User: What chemical problem does this site on a Roseobacteraceae HTH luxR-type domain-containing protein pose for an antibody Fv?

Target: MSGLGHRESQIARDYASGESYQQIADRLCLAPSTVRTHLAAIYRKLGVSSKLDLRDRLGAGALHGGSLRDRN

Starting Fv: VH: EVQLQQSGAELVRAGSSVKMSCKASGYTFTEQPMNWVKQRPGQGLEWIGYIFPGNGITKYNEKFKGKTTLTVDKSSSTAYMQLRSLTSEDSAVYFCARGRMDGGFIAMDYWGQGTTLTVSS VL: DIQMTQTTSSLSASLGDRVTISCRASQDIEDLLNWYQQKPDGTVKLLIYYADDLYSGVPSRFSGSGSGTDYSLTISNLEQEDIATYFCQQGFGTPLTFGGGTKLEIK

In silico complex, binder last:
């Protein structure tokens, strides 16, 4: 994964899943600024600039076919 | 101080191409994406796409795919946008805008002054 | 694509008034919403990001609020320099999209 460290990978998945940076910071016992710095690095490394693009880049799309499968 | 200086107004004939520039200063050019935005007279704003100067990754609004090419020259901290096969629908002001990455969210925190493109038939 | 709607295209108010400009997204955008000011000379500045965070150097009479699909920009103590068009913009998904703008005029 494009040079993401373990902490970065966790933060990327959590953010892509719908958590805010504040929720991630609270859960991981990190300063919000630390989470924001990690997210900026993640975006830069992956070349994404939106939450949905991050979600798509991480392969969070359903393995069972088409865009936005009706399992929501 | 962050500045984005865009190239001057262009008057071009339909069917031709144009390449406009956006010179960045006051920050590390490779650390932030550069966005491009179109504004037709009296109209709203349309996002064209962005380029990450550090790795060259681009994303285009599908509406502008095939119409536009975004590139950078890292040595001069300059972003470029080429528009091809020009029609009157391309007459507009075009802005470059720096994407500030903060908290996994990109806001366009500095905008160039705009380049006016007029396409004549 | 995520549609951003500013139903009020123009708004007239008096100096010192409090005005509120609304913006609605076609889906939940998780507070990933920016507000921009475009002055009559065409210059564009960021005012608010993340729905309610004031950008550095922006006067405190500007504030943002909202969540989910409904967002607002509030300008208190309206000043002459606030004559501008205001745009919301979602950053949740590409293509990044803007509202149609709300032109503010002062009586």
């Amino acid at each position: 994964m494009s040079g993401l460290g373990h902490r970065e990978s966790q933060i990327a998945r959590d953010y892509a899943s719908g958590e805010s940076y504040q929720q991630i910071a609270d859960r991981l016992c990190l300063a919000p600024s630390t989470v924001r710095t990690h997210l900026a690095a993640i975006y830069r490394k992956l070349g994404v600039s939106s939450k949905l693009d991050l979600r798509d880049r991480l392969g969070a799309g359903a393995l069972h076919g088409g865009s936005l499968r009706d399992r929501n | 101080e962050v500045q984005l200086q865009q190239s001057g107004a262009e008057l071009v004939r339909a069917g031709s191409s144009v390449k406009m520039s956006c010179k960045a200063s006051g920050y590390t050019f490779t650390e932030q994406p550069m966005n491009w935005v179109k504004q037709r007279p009296g109209q709203g704003l349309e996002w064209i796409g962005y380029i990450f100067p550090g790795n060259g990754i681009t994303k285009y609004n599908e509406k502008f795919k095939g119409k536009t090419t975004l590139t950078v020259d890292k040595s001069s901290s300059t972003a470029y946008m080429q528009l091809r096969s020009l029609t009157s629908e391309d007459s507009a002001v075009y802005f470059c805008a720096r994407g500030r990455m903060d908290g996994g969210f990109i806001a366009m925190d500095y905008w160039g002054q705009g380049t006016t493109l007029t396409v004549s038939s | 694509d995520i549609q951003m709607t500013q139903t009020t295209s123009s708004l007239s108010a008096s100096l010192g008034d409090r005005v509120t400009i609304s913006c609605r997204a076609s889906q939940d955008i998780e507070d990933l919403l920016n507000w921009y000011q475009q002055k009559p000379d065409g210059t564009v500045k960021l005012l608010i990001y993340y729905a309610d965070d004031l950008y550095s150097g922006v006067p405190s009479r500007f504030s943002g609020s909202g969540s989910g699909t409904d967002y607002s920009l509030t300008i208190s103590n309206l000043e002459q320099e606030d004559i501008a068009t205001y745009f919301c913009q979602q950053g949740f998904g590409t293509p990044l999209t803007f509202g149609g703008g709300t032109k503010l005029e002062i009586k």

Advisor: Its helices and loops mix charged side chains, tyrosines and exposed backbone, so a binder must cover surface without leaving polar groups unpartnered. All structures and binding changes here are computed, not measured. Numbering is sequential along each chain; H: and L: mark the heavy and light chains, and target residues have no prefix. The template is the best design so far.

User: Does H:Y50F+L:F92V+L:T94Y compromise recognition of the target?

Advisor: Yes, severely, the predictions say. In the template, H:Y50 hydrogen-bonds to G47 and S49, L:F92 lies against K51 and L52, and L:T94 hydrogen-bonds to D53. The candidate has no reliable pose, and no single mutation can be blamed.

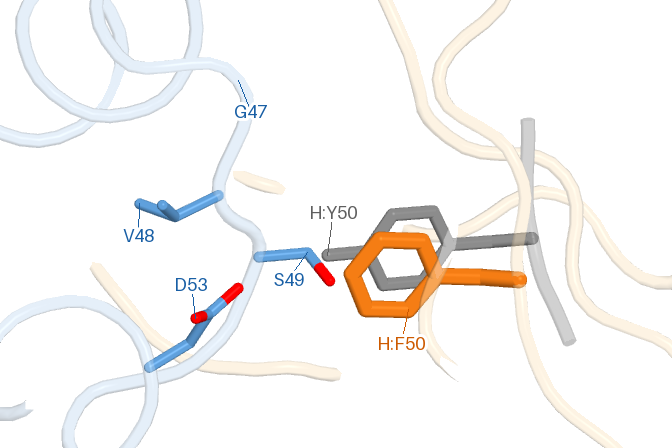
H:Y50F near G47, V48, S49 and D53, with the old side chain gray, the new orange and target residues blue. Only one of the repeated predictions is pictured each time, with dashes for its possible hydrogen bonds; the discussion ignores those that don't recur across predictions.

User: Describe the binding consequence of L:G93Y.

Advisor: Decline, as predicted. L:G93 only grazes S50 and L52. Tyrosine may crowd this turn, though its pose is too uncertain to tell.

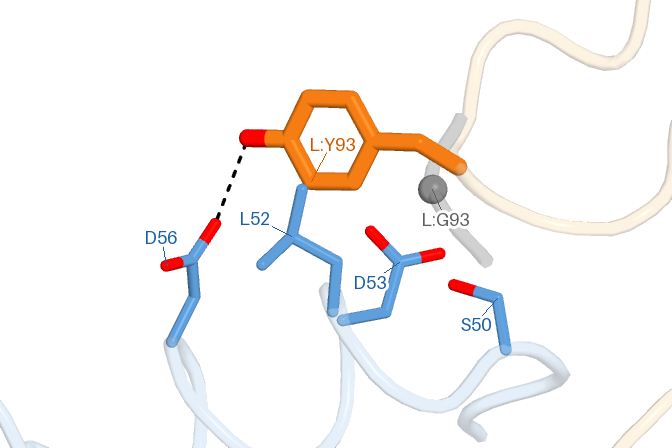
L:G93Y beside S50, L52, D53 and D56.

User: Would L:F92N make the binder better?

Advisor: Probably not; it looks worse. L:F92 both packs against K51 and L52 and forms backbone hydrogen bonds with them. Asparagine yields no dependable pose, perhaps because the ring's broad surface is gone.

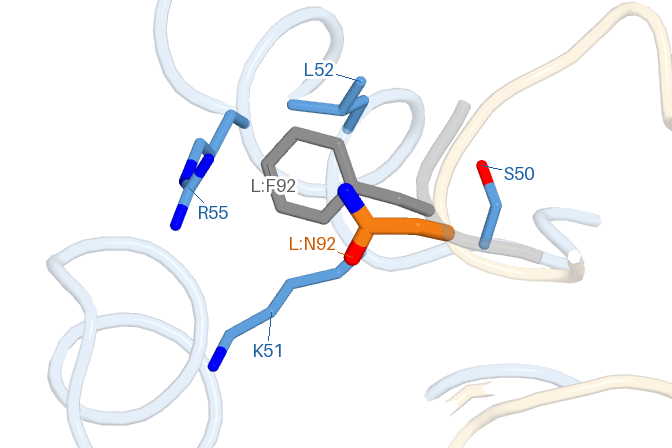
L:F92N with S50, K51, L52 and R55.

User: Does L:L32W+L:G93I compromise recognition?

Advisor: Yes, predicted recognition falls sharply. Both mutations add bulk, one where L:L32 rests on K51, the other near S50 and L52. Crowding is plausible, but the pose is unresolved.

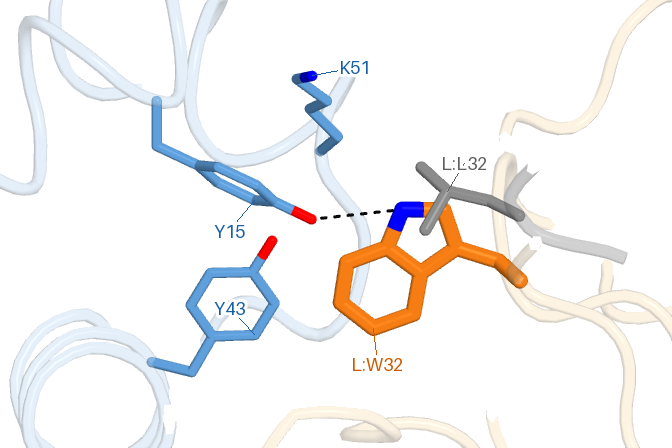
L:L32W near Y15, Y43 and K51.

User: What does H:M101I do to binding?

Advisor: Improvement, by prediction, so this becomes the template. Both side chains pack against A40, Y43 and R44. The contacts don't explain the gain, though the stiffer isoleucine may lose less freedom on binding.

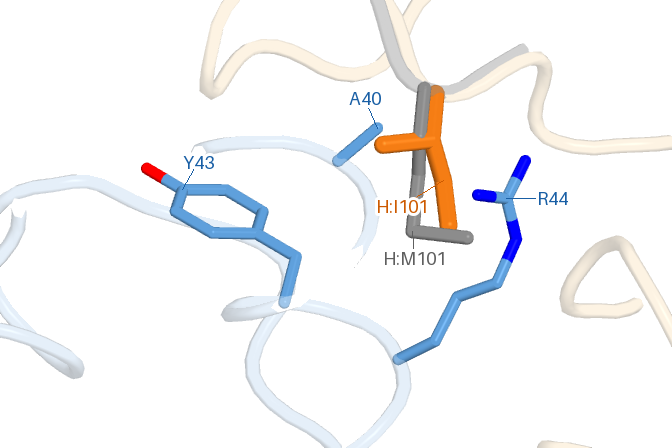
H:M101I against A40, Y43 and R44.

User: Would H:G99K+L:G91T make the binder better?

Advisor: Probably, yes, and both are carried forward. H:G99 has no stable contact, whereas lysine reaches S49 and hydrogen-bonds to its backbone. L:91 only skims S49, S50 and K51 either way. The pose shifts, adding hydrogen bonds from H:Y50 to D53 and L:D31 to Q22, while H:E31 loses R44 and H:Y50 loosens from S49. The mutations share the credit here.

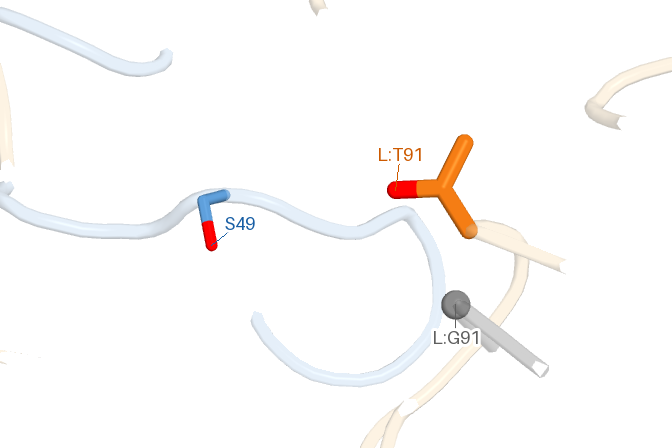
L:G91T beside S49.

User: Does H:I57R compromise recognition?

Advisor: No, predicted recognition is about the same, and the template stays. Isoleucine brushes L46 and G47; arginine packs on G47 and hydrogen-bonds to its backbone. Repulsion from the target's R57 and lost L:T94 packing on D53 may offset that.

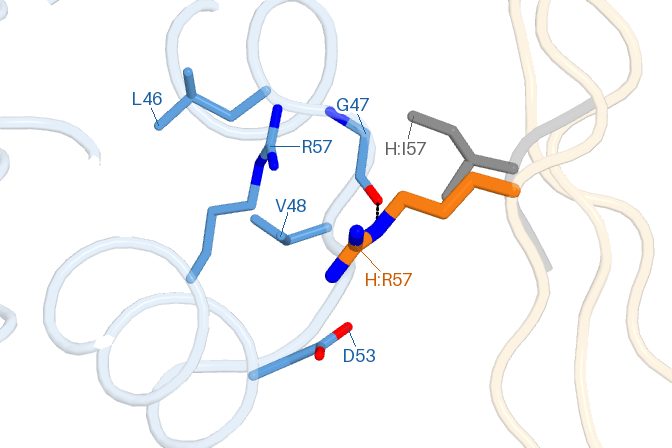
H:I57R near the target's L46, G47, V48, D53 and R57.

User: A verdict on the effect of H:F52W?

Advisor: None, or nearly, in the model. Tryptophan keeps phenylalanine's packing on G47 and V48, extends to Y43 and R44, and hydrogen-bonds to the G47 backbone. Why this brings no gain is unclear.

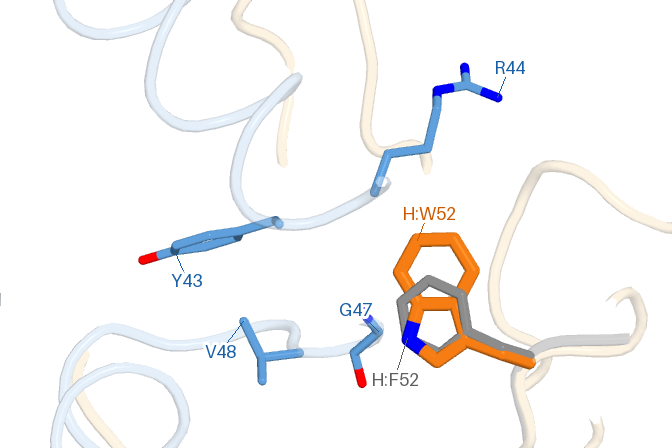
H:F52W against Y43, R44, G47 and V48.

User: Would H:G104Q+L:D31A+L:G93P improve the binder?

Advisor: Probably not; it looks far worse. The pose moves: glutamine meets Y21, whereas H:G104 lies near R36, T37 and A40, and proline presses on L52. Alanine forfeits the hydrogen bond to Q22, and H:Y50 loses its bond to D53. The new packing seems a poor trade.

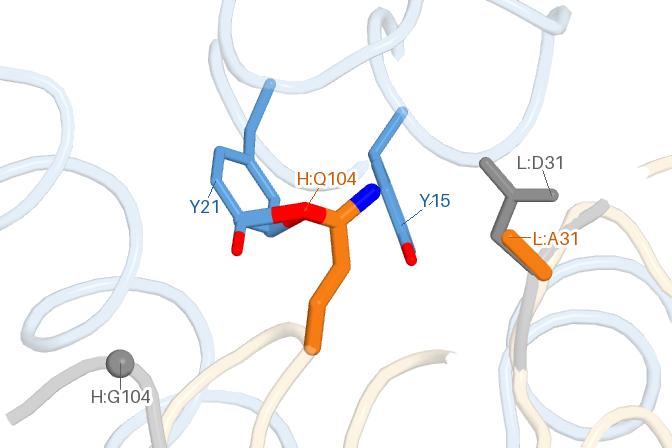
H:G104Q and L:D31A near Y15 and Y21, with the old binder laid onto the new pose.

User: Does H:F52H+L:D53N compromise recognition?

Advisor: Yes, heavily, as modelled. The smaller, more polar histidine gives up packing on G47 and V48, and neutral asparagine loses the salt bridge from L:D53 to R36. Either loss could be responsible.

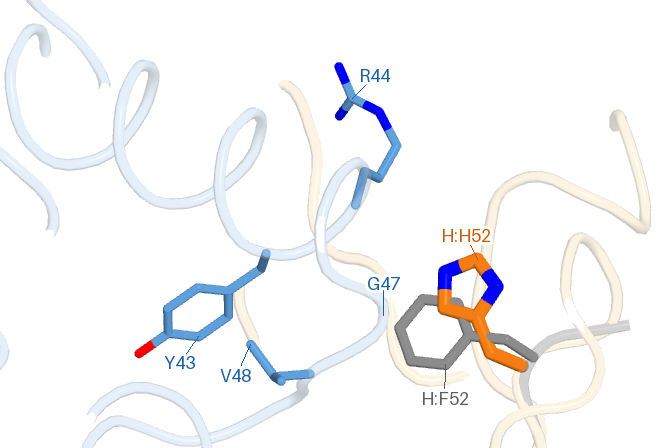
H:F52H near Y43, R44, G47 and V48.

User: Describe the consequence of L:G93S.

Advisor: Decline, predicted to be steep. Serine adds packing on L52, so contacts don't explain it. Since tyrosine also fares badly here, the loop may need glycine's backbone freedom.

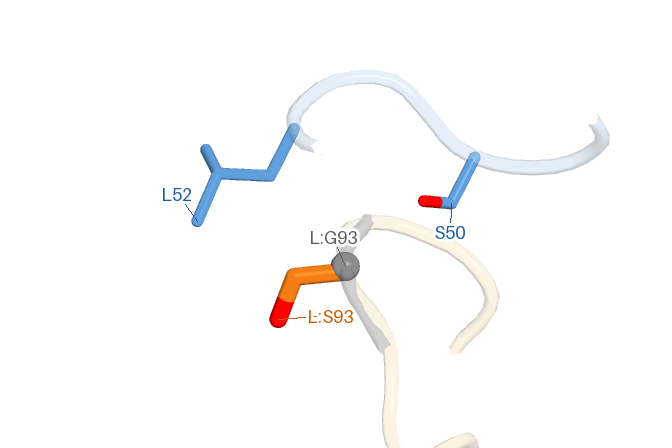
L:G93S beside S50 and L52.

User: Would H:I57R+H:G104D+H:F105I make the binder better?

Advisor: Probably, yes; all three enter the template. Where glycine makes only passing contact, H:D104 packs on S33 and R36 and forms a salt bridge with R36. H:D102 gains one with R44. H:R57 bonds to the G47 backbone as H:Y50 lets go, and H:105 loses its faint touch on A40. H:I57R alone changes little, so charge pairing is a likely cause, though it isn't isolated.

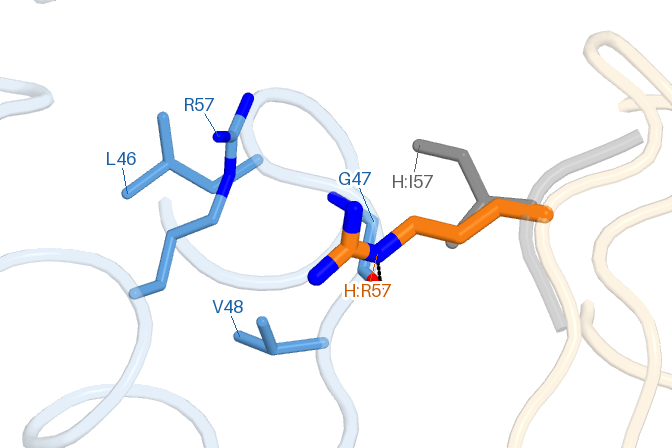
H:I57R with the target's L46, G47, V48 and R57.

User: Does L:T91G compromise recognition?

Advisor: No, it is expected to be essentially unaffected, and threonine stays. Both residues merely skirt S50 and K51. This reversal suggests that H:G99K supplies the gain in their earlier pairing.

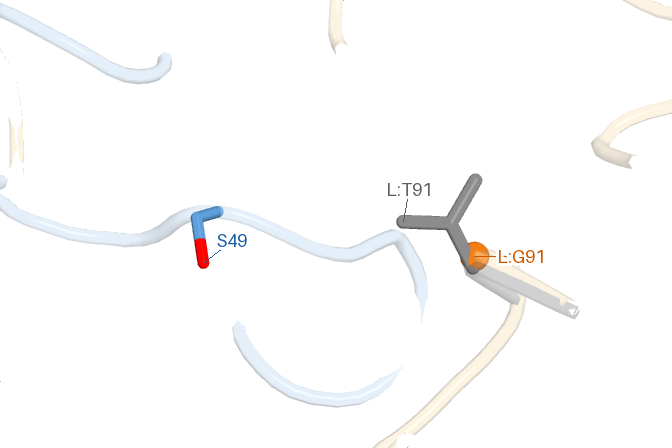
L:T91G beside S49.

User: And H:I101V?

Advisor: Neutral, by prediction. Valine keeps the packing on Y43 and R44 and the backbone hydrogen bond to R44, so isoleucine's extra carbon seems dispensable. Elsewhere H:Y50 regains G47 and S49, while L:T94 loses its bond to D53. The template stands.

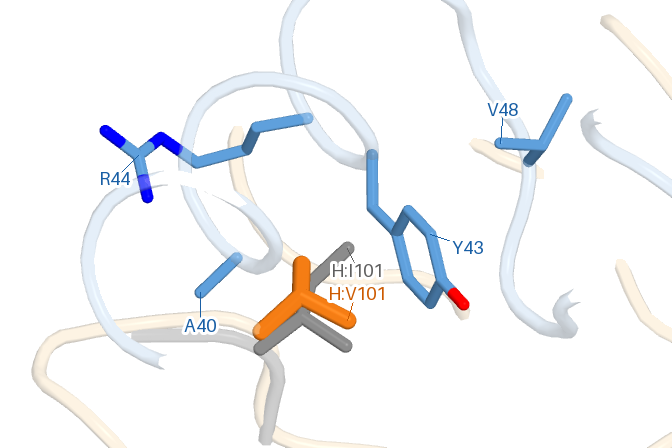
H:I101V near A40, Y43, R44 and V48.

User: Would H:I101Q make the binder better?

Advisor: Probably, yes, making it the new template. Glutamine keeps the Y43 packing and backbone bond to R44, and adds hydrogen bonds to S49 and the V48 backbone. H:K99 also bonds to the S49 side chain. The amide appears to satisfy polar groups that methionine, isoleucine and valine cannot.

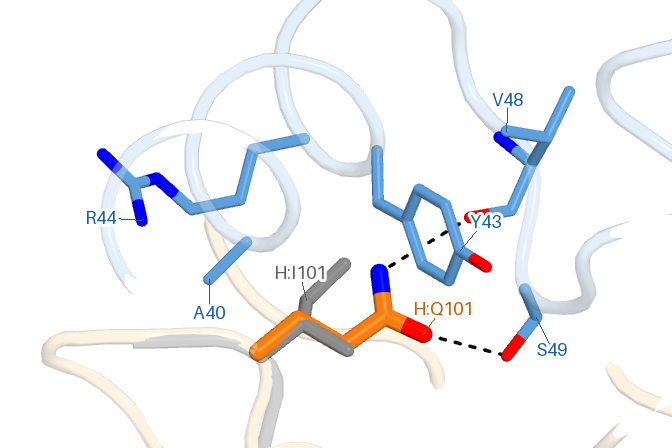
H:I101Q among A40, Y43, R44, V48 and S49.

User: Does H:Y50R+H:D102N+L:L32F compromise recognition?

Advisor: Yes, the predicted loss is large. The mutations replace the tyrosine contacting S49 and D53, remove the charge paired with R44, and enlarge the residue resting on Y21. Without a trustworthy pose, the cause stays open.

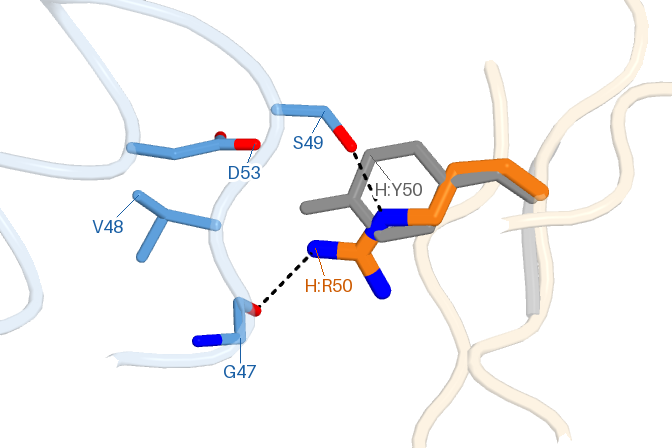
H:Y50R near G47, V48, S49 and D53.

User: A verdict on H:Q101F+L:L32N+L:F92Y?

Advisor: Decline, in the model. H:F101 packs more widely but cannot make glutamine's side-chain hydrogen bonds. L:N32 loses leucine's packing on Y21, and the H:D102 salt bridge to R44 disappears. L:Y92 keeps phenylalanine's contacts, so the other two mutations are likelier causes.

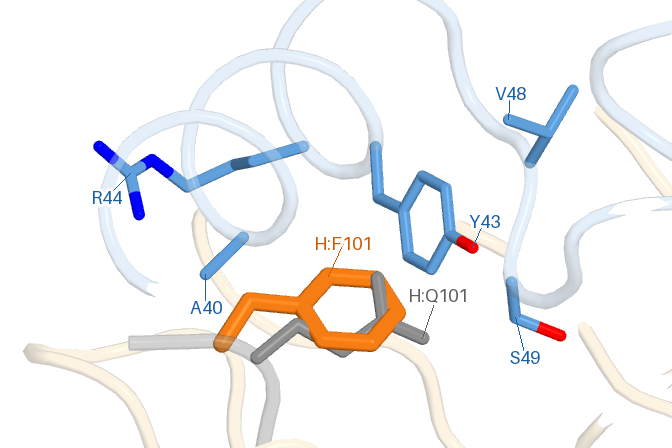
H:Q101F against A40, Y43, R44, V48 and S49.

User: Would H:D104G+H:I106D+L:E30S make the binder better?

Advisor: Probably not; it looks much worse. Glycine drops the salt bridge to R36, serine drops the one to K51, and aspartate loses isoleucine's packing on A40 and Y43. H:Q101 and H:D102 also lose their bonds to R44. The added acid apparently cannot make up for those removed.

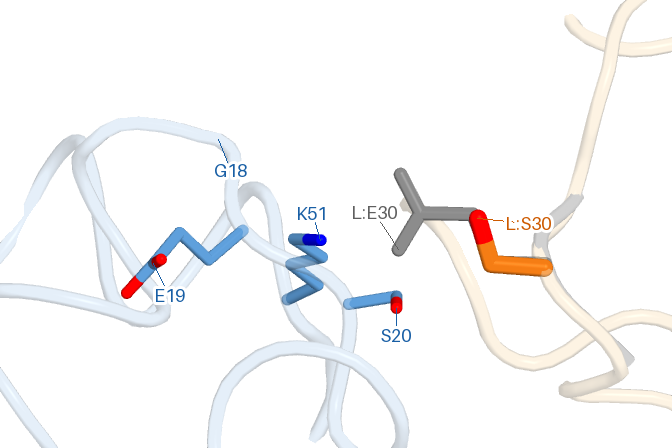
L:E30S near G18, E19, S20 and K51.

User: Which design comes out best overall?

Advisor: The one carrying H:I57R+H:G99K+H:M101Q+H:G104D+H:F105I+L:G91T. It is predicted to bind far better than the start, with a confidently modelled interface.

Final Fv: VH: EVQLQQSGAELVRAGSSVKMSCKASGYTFTEQPMNWVKQRPGQGLEWIGYIFPGNGRTKYNEKFKGKTTLTVDKSSSTAYMQLRSLTSEDSAVYFCARKRQDGDIIAMDYWGQGTTLTVSS VL: DIQMTQTTSSLSASLGDRVTISCRASQDIEDLLNWYQQKPDGTVKLLIYYADDLYSGVPSRFSGSGSGTDYSLTISNLEQEDIATYFCQQTFGTPLTFGGGTKLEIK

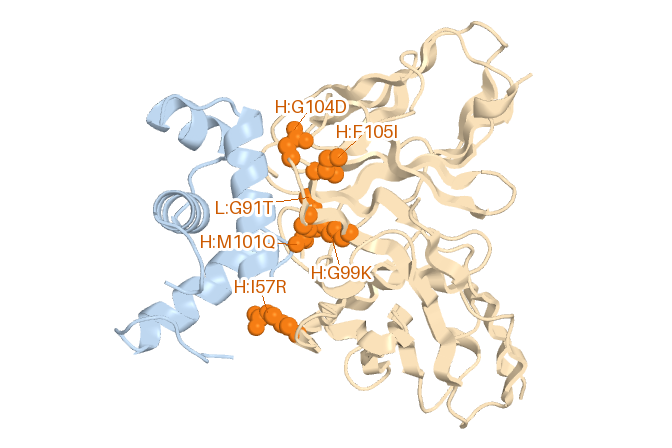
The final complex, with the target pale blue, the binder pale orange and changed side chains as orange spheres.

User: What does this target want from a binder?

Advisor: The predictions favor hydrogen-bond partners for V48 and S49, supplied by H:Q101 and H:K99. They favor acids facing the basic residues: H:D104 and L:D53 at R36, H:D102 at R44, and L:E30 at K51. The target's D53 pairs with H:K59 and H:Y50. Packing comes from aromatic rings at H:52 on G47 and V48 and at L:92 on K51 and L52, with H:I106 on A40 and Y43 and L:L32 on Y21. Many of these roles rest on contacts or combined mutations, so they are tentative.

The predictions argue against replacing L:G93, putting a small polar residue at L:92, or removing the paired acids. Extra contact alone, as with H:F52W, brings no predicted gain.